Scientist: What does the starting design look like, and how does it sit? The target is a bacterial epoxyqueuosine reductase, and the binder is a 70-residue minibinder.

Target: MAREAGLDLVGIVPAQPARTFDRYEEWLAAGYQGEMAYLARADAVEKRRDPARILPEARTVVAVGLNYHTVPLPPVLRDDPSRGIVASYAWGPDYHDVMLPRLHGLAEAIARATGRPVPYRAYVDTGPVLERDVAARAGLGFVGKNTNLIRPRLGSWFFLGELLLGMELEPLQEPAPAAGTCGRCTRCLDACPTGALVAPYTLDARRCISYLTIELKGPIPRGLRPLMGNRIFGCDICQEVCPWNRRFARPTREAAFRPDREVVAPRLLDLLALDDEGFRRRFAGSPVKRAKRRGLLRNAAVAAGNWGDPSAVPILAALLGDHEALIRGHAAWALGRIATPAARRALEQRRPGEAEDWVRAEIEIALHAG

Starting binder: MEEALDQYFERMMMYSGSLDEDQLKEAFERFANAALSSGDITIEDLREFDEEYGEDFGISKEIYEDYLNS

This is the structural model for those sequences.
């Protein structure tokens, strides 16, 4: 049934409380979720503890996976500091629009096969479900040191989804292999540019480039900005270095995930020039729209500051007058990094008219950078 | 040919964290001897594999070089 629904991986497990819930509570108590406050709400925590809080009839969880890997990021693009790097899951259309209909189709196929209505809930990413815990229990793979689900002989480049069913199904999955392991490998810990993997299997989201570029709605902490390089939406580094991915990753069979080459590594100067209408047109149907113009241009300004090229000064100077304070503040930071006489003049010209206290502080710091 | 290296990769990723240096040396040499003598891999296949993954398993450059130079 899963293959008829267009899903690559399927596993079946009884609807039971999560095995890793105590670790999740410890993670929340440490504050590693950052500004994702919805994860800490009491109702969200309880639903993650127990599937029955979501669907009282729940008997079965069907975990699914869909390979999205296409091609490695070409080094010529990765190493071009004038381009912003977008994480590969976002190169094509929004994966929720691909996966959710397939989960609904799977539930309908099960109902037809059993001849009776089946209560269910379908989730991709946004539900109150510990997805990696469920997927691991269902035998789709093991959780690696980088906190991703890794399937031996396939890697980690797949989206996860869940179907909570109000009926019992006989598990089709053979017993999972003994807890999969990364062995002695520490490539992901060593490669993380911000040290967000504070320990094996433990991510401080507050330091993660994916969180900083997507989930964080406010200013990026100044200390982290230089460490972000040219990554502007998501981050693949801890998956790219993983030996399981390097050896076994295979292109997806899913035509819907074909990369939009205009999204993979856009030129920073082109992004910084987008007004609200241009942004909406450019990223219609793309997961990148989740950052909104204010978020993406914030991220692009940081990347331009890290690039350090004087050719960015004219557009960054124009952005000092942008209607979004978030953009103005990060443009000021970027101009301070480039530190040419023209950049300094632009900051001095803007300073008297800047009404936002934190943006004014960014301008002052940028003028005294040295 | 590639299946032998893939099985070795999986085994070493799973178990190398529990092996000391002598055990790692023995595991590497047993695999290499069996796979080379059977013709499943060539010496160059082994070299390329060790260059990419040996450090992830804890196979020192000395262990690998001693084997090739024996």
């Amino acid at each position: 049934m899963a293959r008829e629904a267009g899903l690559d991986l399927v596993g079946i497990v009884p609807a039971q409380p999560a095995r890793t819930f105590d670790r999740y509570e410890e993670w929340l108590a440490a504050g590693y979720q950052g500004e994702m406050a919805y994860l800490a709400r009491a109702d969200a925590v309880e639903k993650r503890r127990d599937p029955a809080r979501i669907l009282p009839e729940a008997r079965t969880v069907v975990a699914v996976g869909l390979n999205y890997h296409t091609v490695p990021l070409p080094p010529v693009l990765r190493d071009d500091p004038s381009r912003g790097i977008v994480a590969s899951y976002a190169w094509g259309p929004d994966y929720h629009d691909v996966m959710l209909p397939r989960l609904h189709g799977l539930a309908e196929a099960i109902a037809r096969a059993t001849g009776r209505p089946v209560p269910y809930r379908a989730y991709v990413d946004t539900g109150p479900v510990l997805e990696r815990d469920v997927a691991a229990r269902a035998g789709l793979g093991f959780v690696g040191k980088n906190t991703n689900l890794i399937r031996p002989r396939l890697g980690s480049w797949f989206f996860l989804g869940e179907l909570l069913l109000g009926m019992e199904l006989e598990p089709l999955q053979e017993p999972a292999p003994a807890a999969g392991t990364c062995g002695r490998c520490t490539r992901c810990l060593d490669a993380c540019p911000t040290g967000a993997l504070v320990a094996p299997y433990t991510l401080d989201a507050r330091r993660c480039i994916s969180y900083l570029t997507i989930e964080l709605k406010g200013p990026i902490p100044r200390g982290l900005r230089p460490l972000m390089g040219n990554r502007i939406f998501g981050c693949d580094i801890c998956q790219e270095v993983c030996p399981w991915n390097r050896r076994f990753a295979r292109p997806t069979r899913e035509a819907a995930f074909r990369p939009d080459r205009e999204v993979v590594a856009p030129r920073l100067l082109d992004l910084l020039a987008l007004d609200d209408e241009g942004f909406r047109r450019r990223f219609a149907g793309s997961p990148v729209k989740r950052a909104k113009r204010r978020g993406l241009l914030r991220n692009a300004a940081v990347a331009a500051g890290n690039w350090g090229d004087p050719s960015a000064v004219p557009i960054l100077a124009a952005l000092l007058g942008d209607h979004e304070a978030l953009i103005r503040g990060h443009a000021a930071w970027a101009l301070g990094r480039i530190a040419t006489p023209a950049a300094r003049r632009a900051l001095e010209q803007r300073r008297p008219g800047e009404a936002e206290d934190w943006v004014r502080a960014e301008i002052e710091i940028a003028l005294h950078a040295g | 040919m590639e299946e032998a290296l893939d099985q070795y990769f999986e085994r070493m990723m799973m178990y190398s964290g529990s092996l000391d240096e002598d055990q790692l040396k023995e595991a590497f040499e047993r695999f290499a001897n069996a796979a080379l003598s059977s013709g499943d891999i060539t010496i160059e296949d082994l070299r390329e594999f060790d260059e990419e993954y040996g450090e992830d398993f804890g196979i020192s450059k000395e262990i690998y070089e001693d084997y090739l130079n024996s």

Colleague: All structures here are computed, so every effect on binding is a prediction, not a measurement. On the binder's first helix, Phe9 and Met13 rest against the target's Pro243 and Trp244, with Phe9 also reaching Arg247 and Phe248. Binder Glu3 and Glu10 form salt bridges with target Arg153, and Asp6 with Arg247. From the binder's third helix, Phe49 and Tyr53 lie against Arg247, while Glu52 and Asp56 pair with the target's Arg246 and Arg187, respectively.

Scientist: What happens in the first round, with G17D/A32S?

Colleague: Predicted binding is about the same, so the starting design remains our template, the best so far. In the first helix, Gly17 only grazes the target's loop at Gly183 and Arg184, whereas Asp17 rests on Gly183. Binder Met13 loses its backbone hydrogen bond to that glycine, so gains and losses may cancel. Position 32, in the second helix, has no lasting target contact either way.

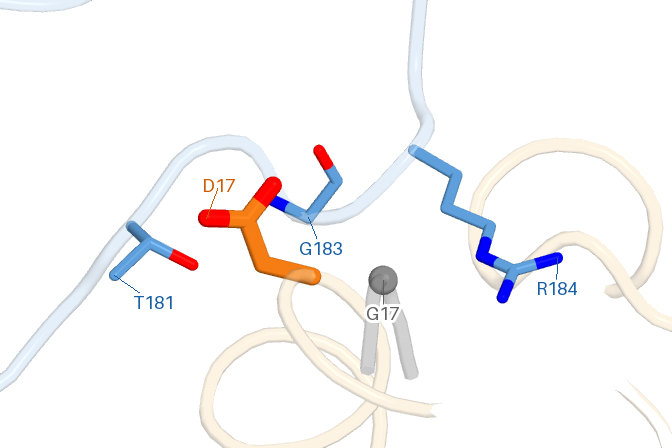
G17D near target Thr181, Gly183 and Arg184, with the old side chain gray, the new one orange and the target's residues blue. Here and below, any dashes link polar atoms that lie close in one sampled model; the description keeps to bonds found in a majority of the models.

Scientist: And E3D/M13A/F49L?

Colleague: Predicted binding is far weaker, and the template stays. No reliable bound arrangement emerges, so only the old contacts can guide us. Glu3 pairs with target Arg153, Met13 fits against Cys182, Pro243 and Trp244, and Phe49 leans on Arg247. Each replacement is smaller and may fall short of its partners, but their effects can't be separated.

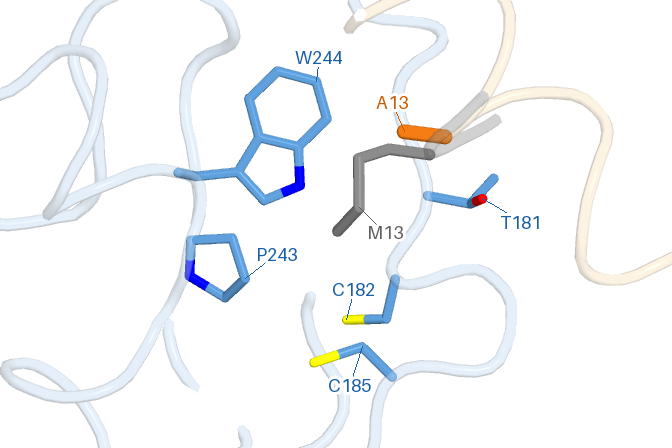
M13A with target Thr181, Cys182, Cys185, Pro243 and Trp244.

Scientist: What about E10I/Y53F?

Colleague: Predicted binding is stronger, and this becomes the template. Ile10 gives up the glutamate's salt bridge to target Arg153, but still touches that residue and Trp244, and adds Phe248. A hydrocarbon side chain plausibly suits those aromatic rings better than a charge does. Phe53 keeps the tyrosine's contacts with target Pro243 and Arg247 and adds Arg246, so the hydroxyl seems dispensable. Either mutation could account for the gain.

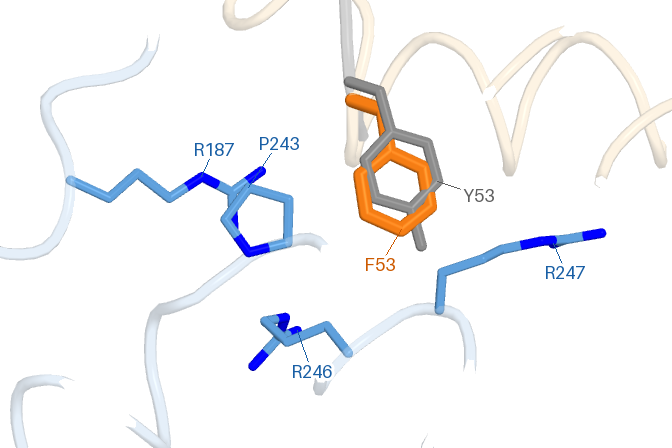
Y53F with target Arg187, Pro243, Arg246 and Arg247.

Scientist: How does E2Q/D6Q/S16L fare?

Colleague: It has much weaker predicted binding and is dropped. The model cannot place this binder with confidence. In the template's first helix, Glu2 forms a salt bridge with target Arg247, Asp6 with Arg153 and Arg247, and Ser16's backbone hydrogen-bonds to Arg184. Removing both negative charges beside these arginines may be costly, though the bulkier Leu16 could also be responsible.

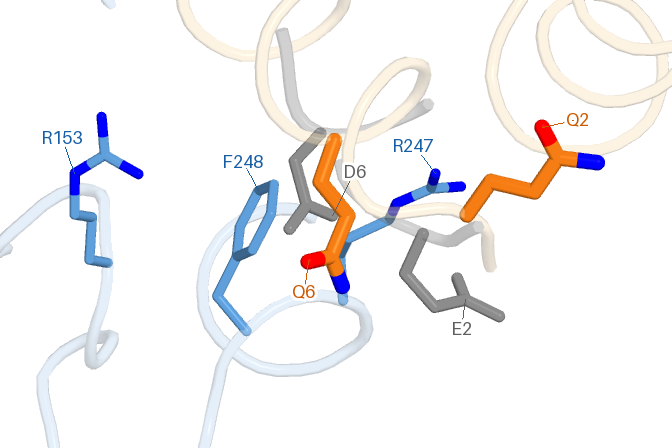
D6Q and E2Q with target Arg153, Arg247 and Phe248.

Scientist: Next is I10Y/M13G.

Colleague: Predicted binding is far weaker, so we keep the template. With no dependable placement, the explanation is inference. Ile10 and Met13 both sit against target Trp244. Tyrosine may be too large for the isoleucine's spot, while glycine removes the methionine's side chain entirely and tends to destabilize a helix.

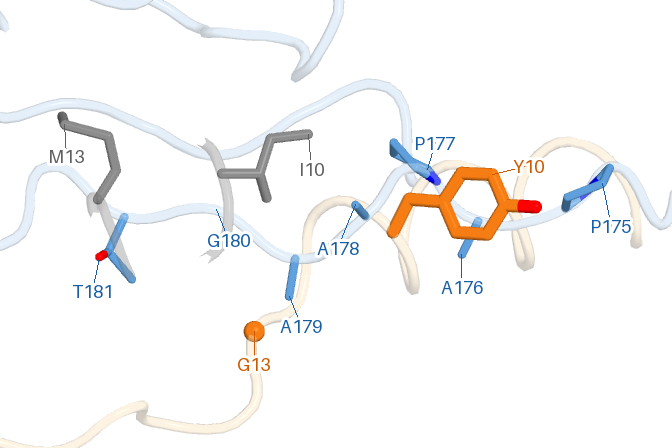
I10Y and M13G laid onto the earlier design's pose, with the target stretch from Pro175 to Thr181.

Scientist: What does Q7M/G58L do?

Colleague: It makes predicted binding weaker and isn't kept. Position 7, in the first helix, only brushes target Arg153 with either side chain. Leu58 lies against target Arg184, which the glycine hardly reaches. The contacts don't explain the loss, though the binder's loop at 58 may need glycine's flexibility.

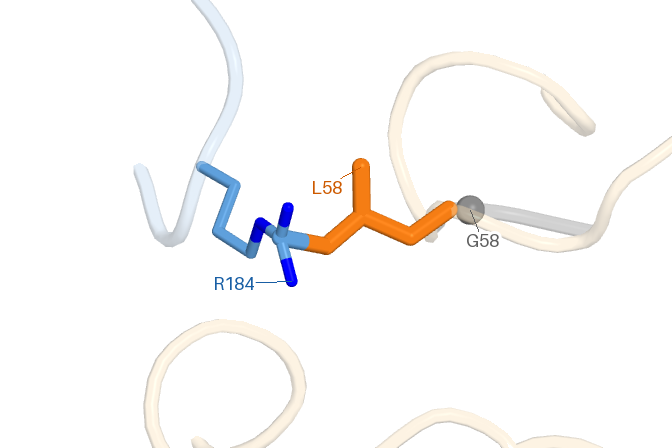
G58L beside target Arg184.

Scientist: And M13L/F57Y?

Colleague: Predicted binding is much weaker, leaving the template in place. Met13 touches the target's Cys182, Pro243 and Trp244, but Leu13 retains only Trp244. Position 57, in the third helix, skims target Arg184 before and after, and new contacts between binder Ser16 and Arg184 don't compensate. Methionine's long, unbranched chain may reach where leucine's cannot, though the tyrosine could contribute to the loss.

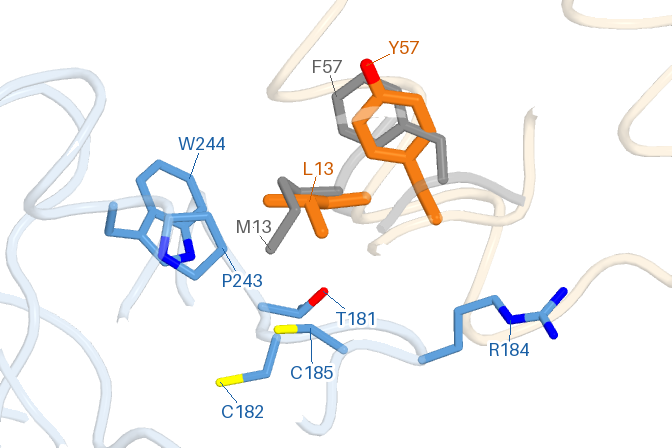
M13L and F57Y with target Thr181, Cys182, Arg184, Cys185, Pro243 and Trp244.

Scientist: What comes of E2R/F57R?

Colleague: Far weaker predicted binding, and the pair is set aside. Arg2 touches target Arg247 and hydrogen-bonds to its backbone, but Glu2's salt bridge gives way to like charges close together. Arg57 loses the phenylalanine's faint contact with target Arg184. Repulsion is a likely cause on such an arginine-rich surface.

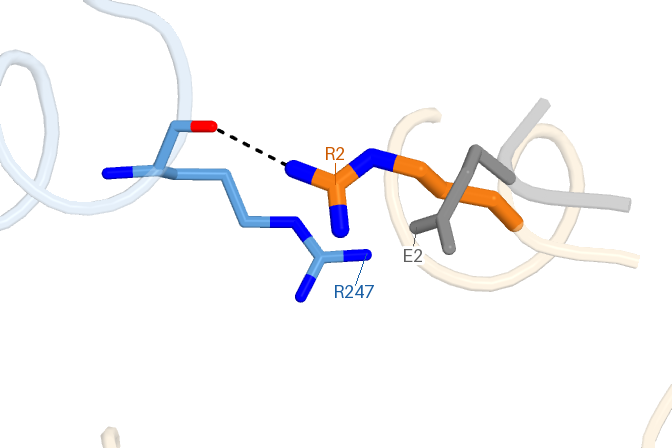
E2R beside target Arg247.

Scientist: How about G17S/E21D/I43A?

Colleague: Predicted binding is stronger, and all three mutations enter the template. Ser17 settles against target Gly183. In the second helix, Asp21 forms a salt bridge with target Arg184, where Glu21 has no stable contact. Binder Leu24 also meets Arg184, and Ser16 hydrogen-bonds to its backbone, although Met13 slips off Pro243. Position 43 stays clear of the target. A closer hold on the Arg184 loop may explain the gain, but no mutation is isolated.

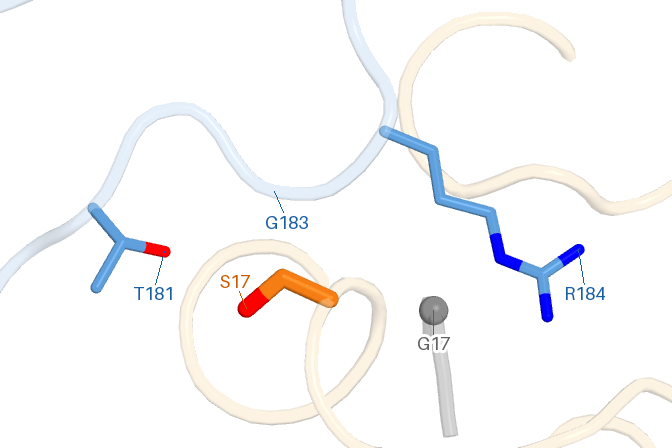
G17S with target Thr181, Gly183 and Arg184.

Scientist: Then D6N/D50L?

Colleague: This gives stronger predicted binding and is carried forward. Asn6 trades the aspartate's salt bridges with target Arg153 and Arg247 for a hydrogen bond to Arg247, and stays against Phe248. Position 50, in the third helix, has no steady target contact in either form. Binder Met13 regains Pro243 and its backbone bond to Gly183, and Glu52 pairs with Arg187, while some backbone bonds to target Arg184 and Cys185 disappear. Position 6 evidently can do without a charge, so neutralizing it is unlikely to explain the E2Q/D6Q/S16L result alone.

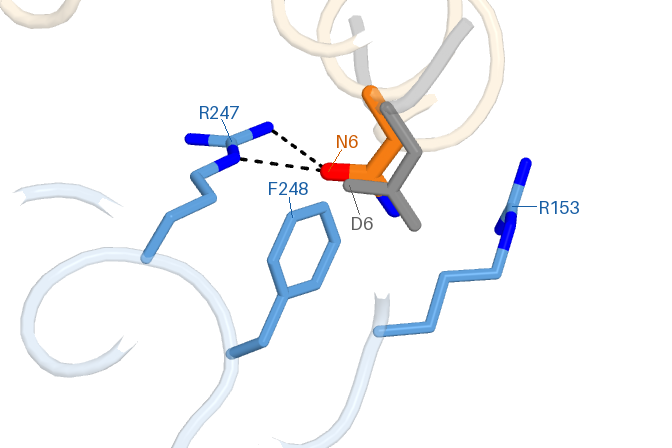
D6N with target Arg153, Arg247 and Phe248.

Scientist: What is the outcome of M14R/A32S?

Colleague: Predicted binding is essentially unchanged, and so is the template. Met14, in the first helix, only brushes the target loop from Ala179 to Thr181, and Arg14 is similarly peripheral. Ser32, like the alanine, makes no lasting contact. Backbone bonds to target Arg184 appear as the Met13 bond to Gly183 and the Glu52 salt bridge to Arg187 go, perhaps an even exchange.

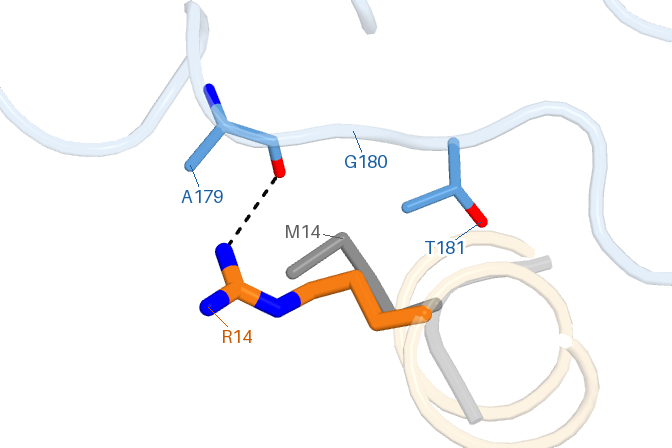
M14R with target Ala179, Gly180 and Thr181.

Scientist: And F9Y/I10W/E52W?

Colleague: Predicted binding is far weaker, so none is retained. There is no trustworthy bound structure to inspect. In the template, Phe9 and Ile10 share the target's Trp244 and Phe248, and an added hydroxyl or a large indole ring may crowd that patch. Trp52 also cannot make the glutamate's salt bridges with target Arg187 and Arg246.

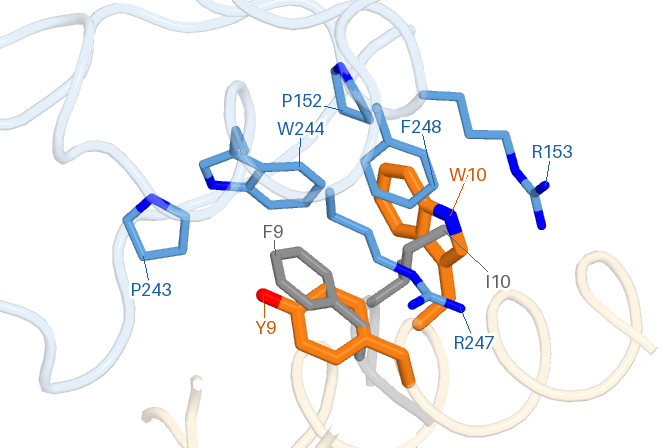
I10W and F9Y laid onto the earlier design's pose, with target Pro152, Arg153, Pro243, Trp244, Arg247 and Phe248.

Scientist: What about M14R/N33D?

Colleague: Here predicted binding is weaker, and the template stands. Arg14 just grazes target Thr181, and position 33, in the second helix, stays off the target before and after. Binder Met13 loses its backbone bonds to Thr181 and Gly183, and Glu52 its salt bridge to Arg187, although backbone bonds to Arg184 return. Since M14R is tolerated alongside A32S, suspicion falls on Asp33 or the combination, presumably acting indirectly.

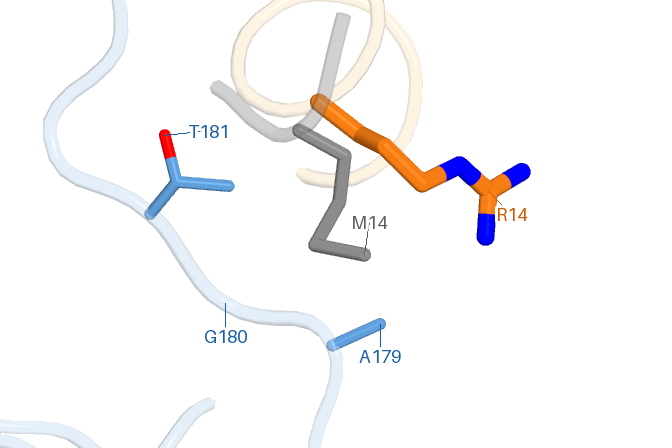
M14R beside the target loop of Ala179, Gly180 and Thr181.

Scientist: How does F9I/D21N/L24F turn out?

Colleague: With much weaker predicted binding, it is also discarded. The binder finds no convincing position on the target. Isoleucine probably cannot cover the span of Phe9 across target Pro243, Trp244, Arg247 and Phe248. Asn21 lacks the charge that pairs with target Arg184, and Phe24 adds bulk where leucine meets that same arginine. Any of these could matter.

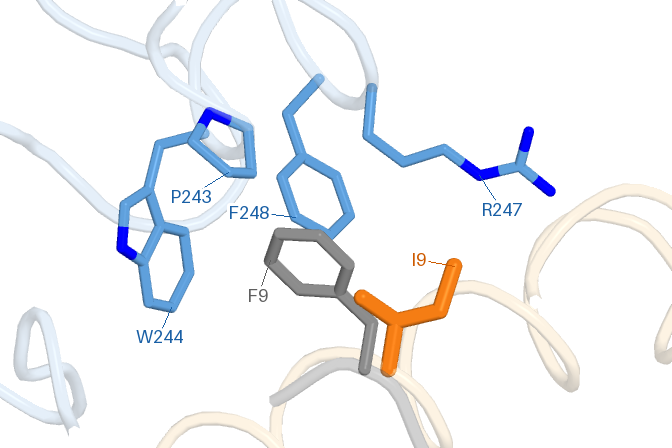
F9I with target Pro243, Trp244, Arg247 and Phe248.

Scientist: Which design is best overall?

Colleague: The template carrying D6N/E10I/G17S/E21D/I43A/D50L/Y53F. Its predicted binding is far stronger than the starting design's, and its interface is modelled with confidence.

Final binder: MEEALNQYFIRMMMYSSSLDDDQLKEAFERFANAALSSGDITAEDLREFLEEFGEDFGISKEIYEDYLNS

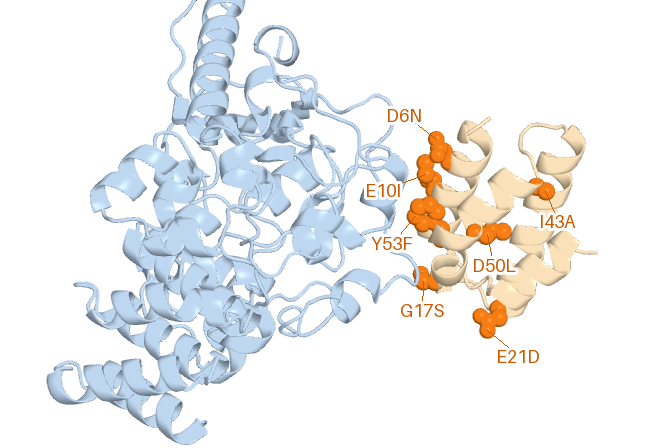
The whole final complex, with the target pale blue, the binder pale orange and side chains that differ from the start as orange spheres.

Scientist: So what does this target want from a binder?

Colleague: The predictions favor a closely fitted hydrophobic center with acidic residues around it. Binder Phe9, Ile10 and Met13 cover the target's patch of Pro243, Trp244 and Phe248, offering an aromatic ring, a compact branched chain and a long flexible one. Phe49 and Phe53 lie against target Arg247.

Around that center, the favored design pairs binder Glu2 with target Arg247, Glu3 with Arg153, Asp21 with Arg184, and Glu52 and Asp56 with Arg187, with Glu52 also reaching Arg246. Neutral, polar Asn6 suits its place beside Arg247. Small serines at 16 and 17, together with Leu24, fit the target's loop at Gly183 and Arg184.

The predictions argue against replacing Phe9 or Met13, putting large aromatics at 10, or placing a positive charge at 2. Because the mutations come in groups, those warnings are inferences from combinations, rather than verdicts on single residues.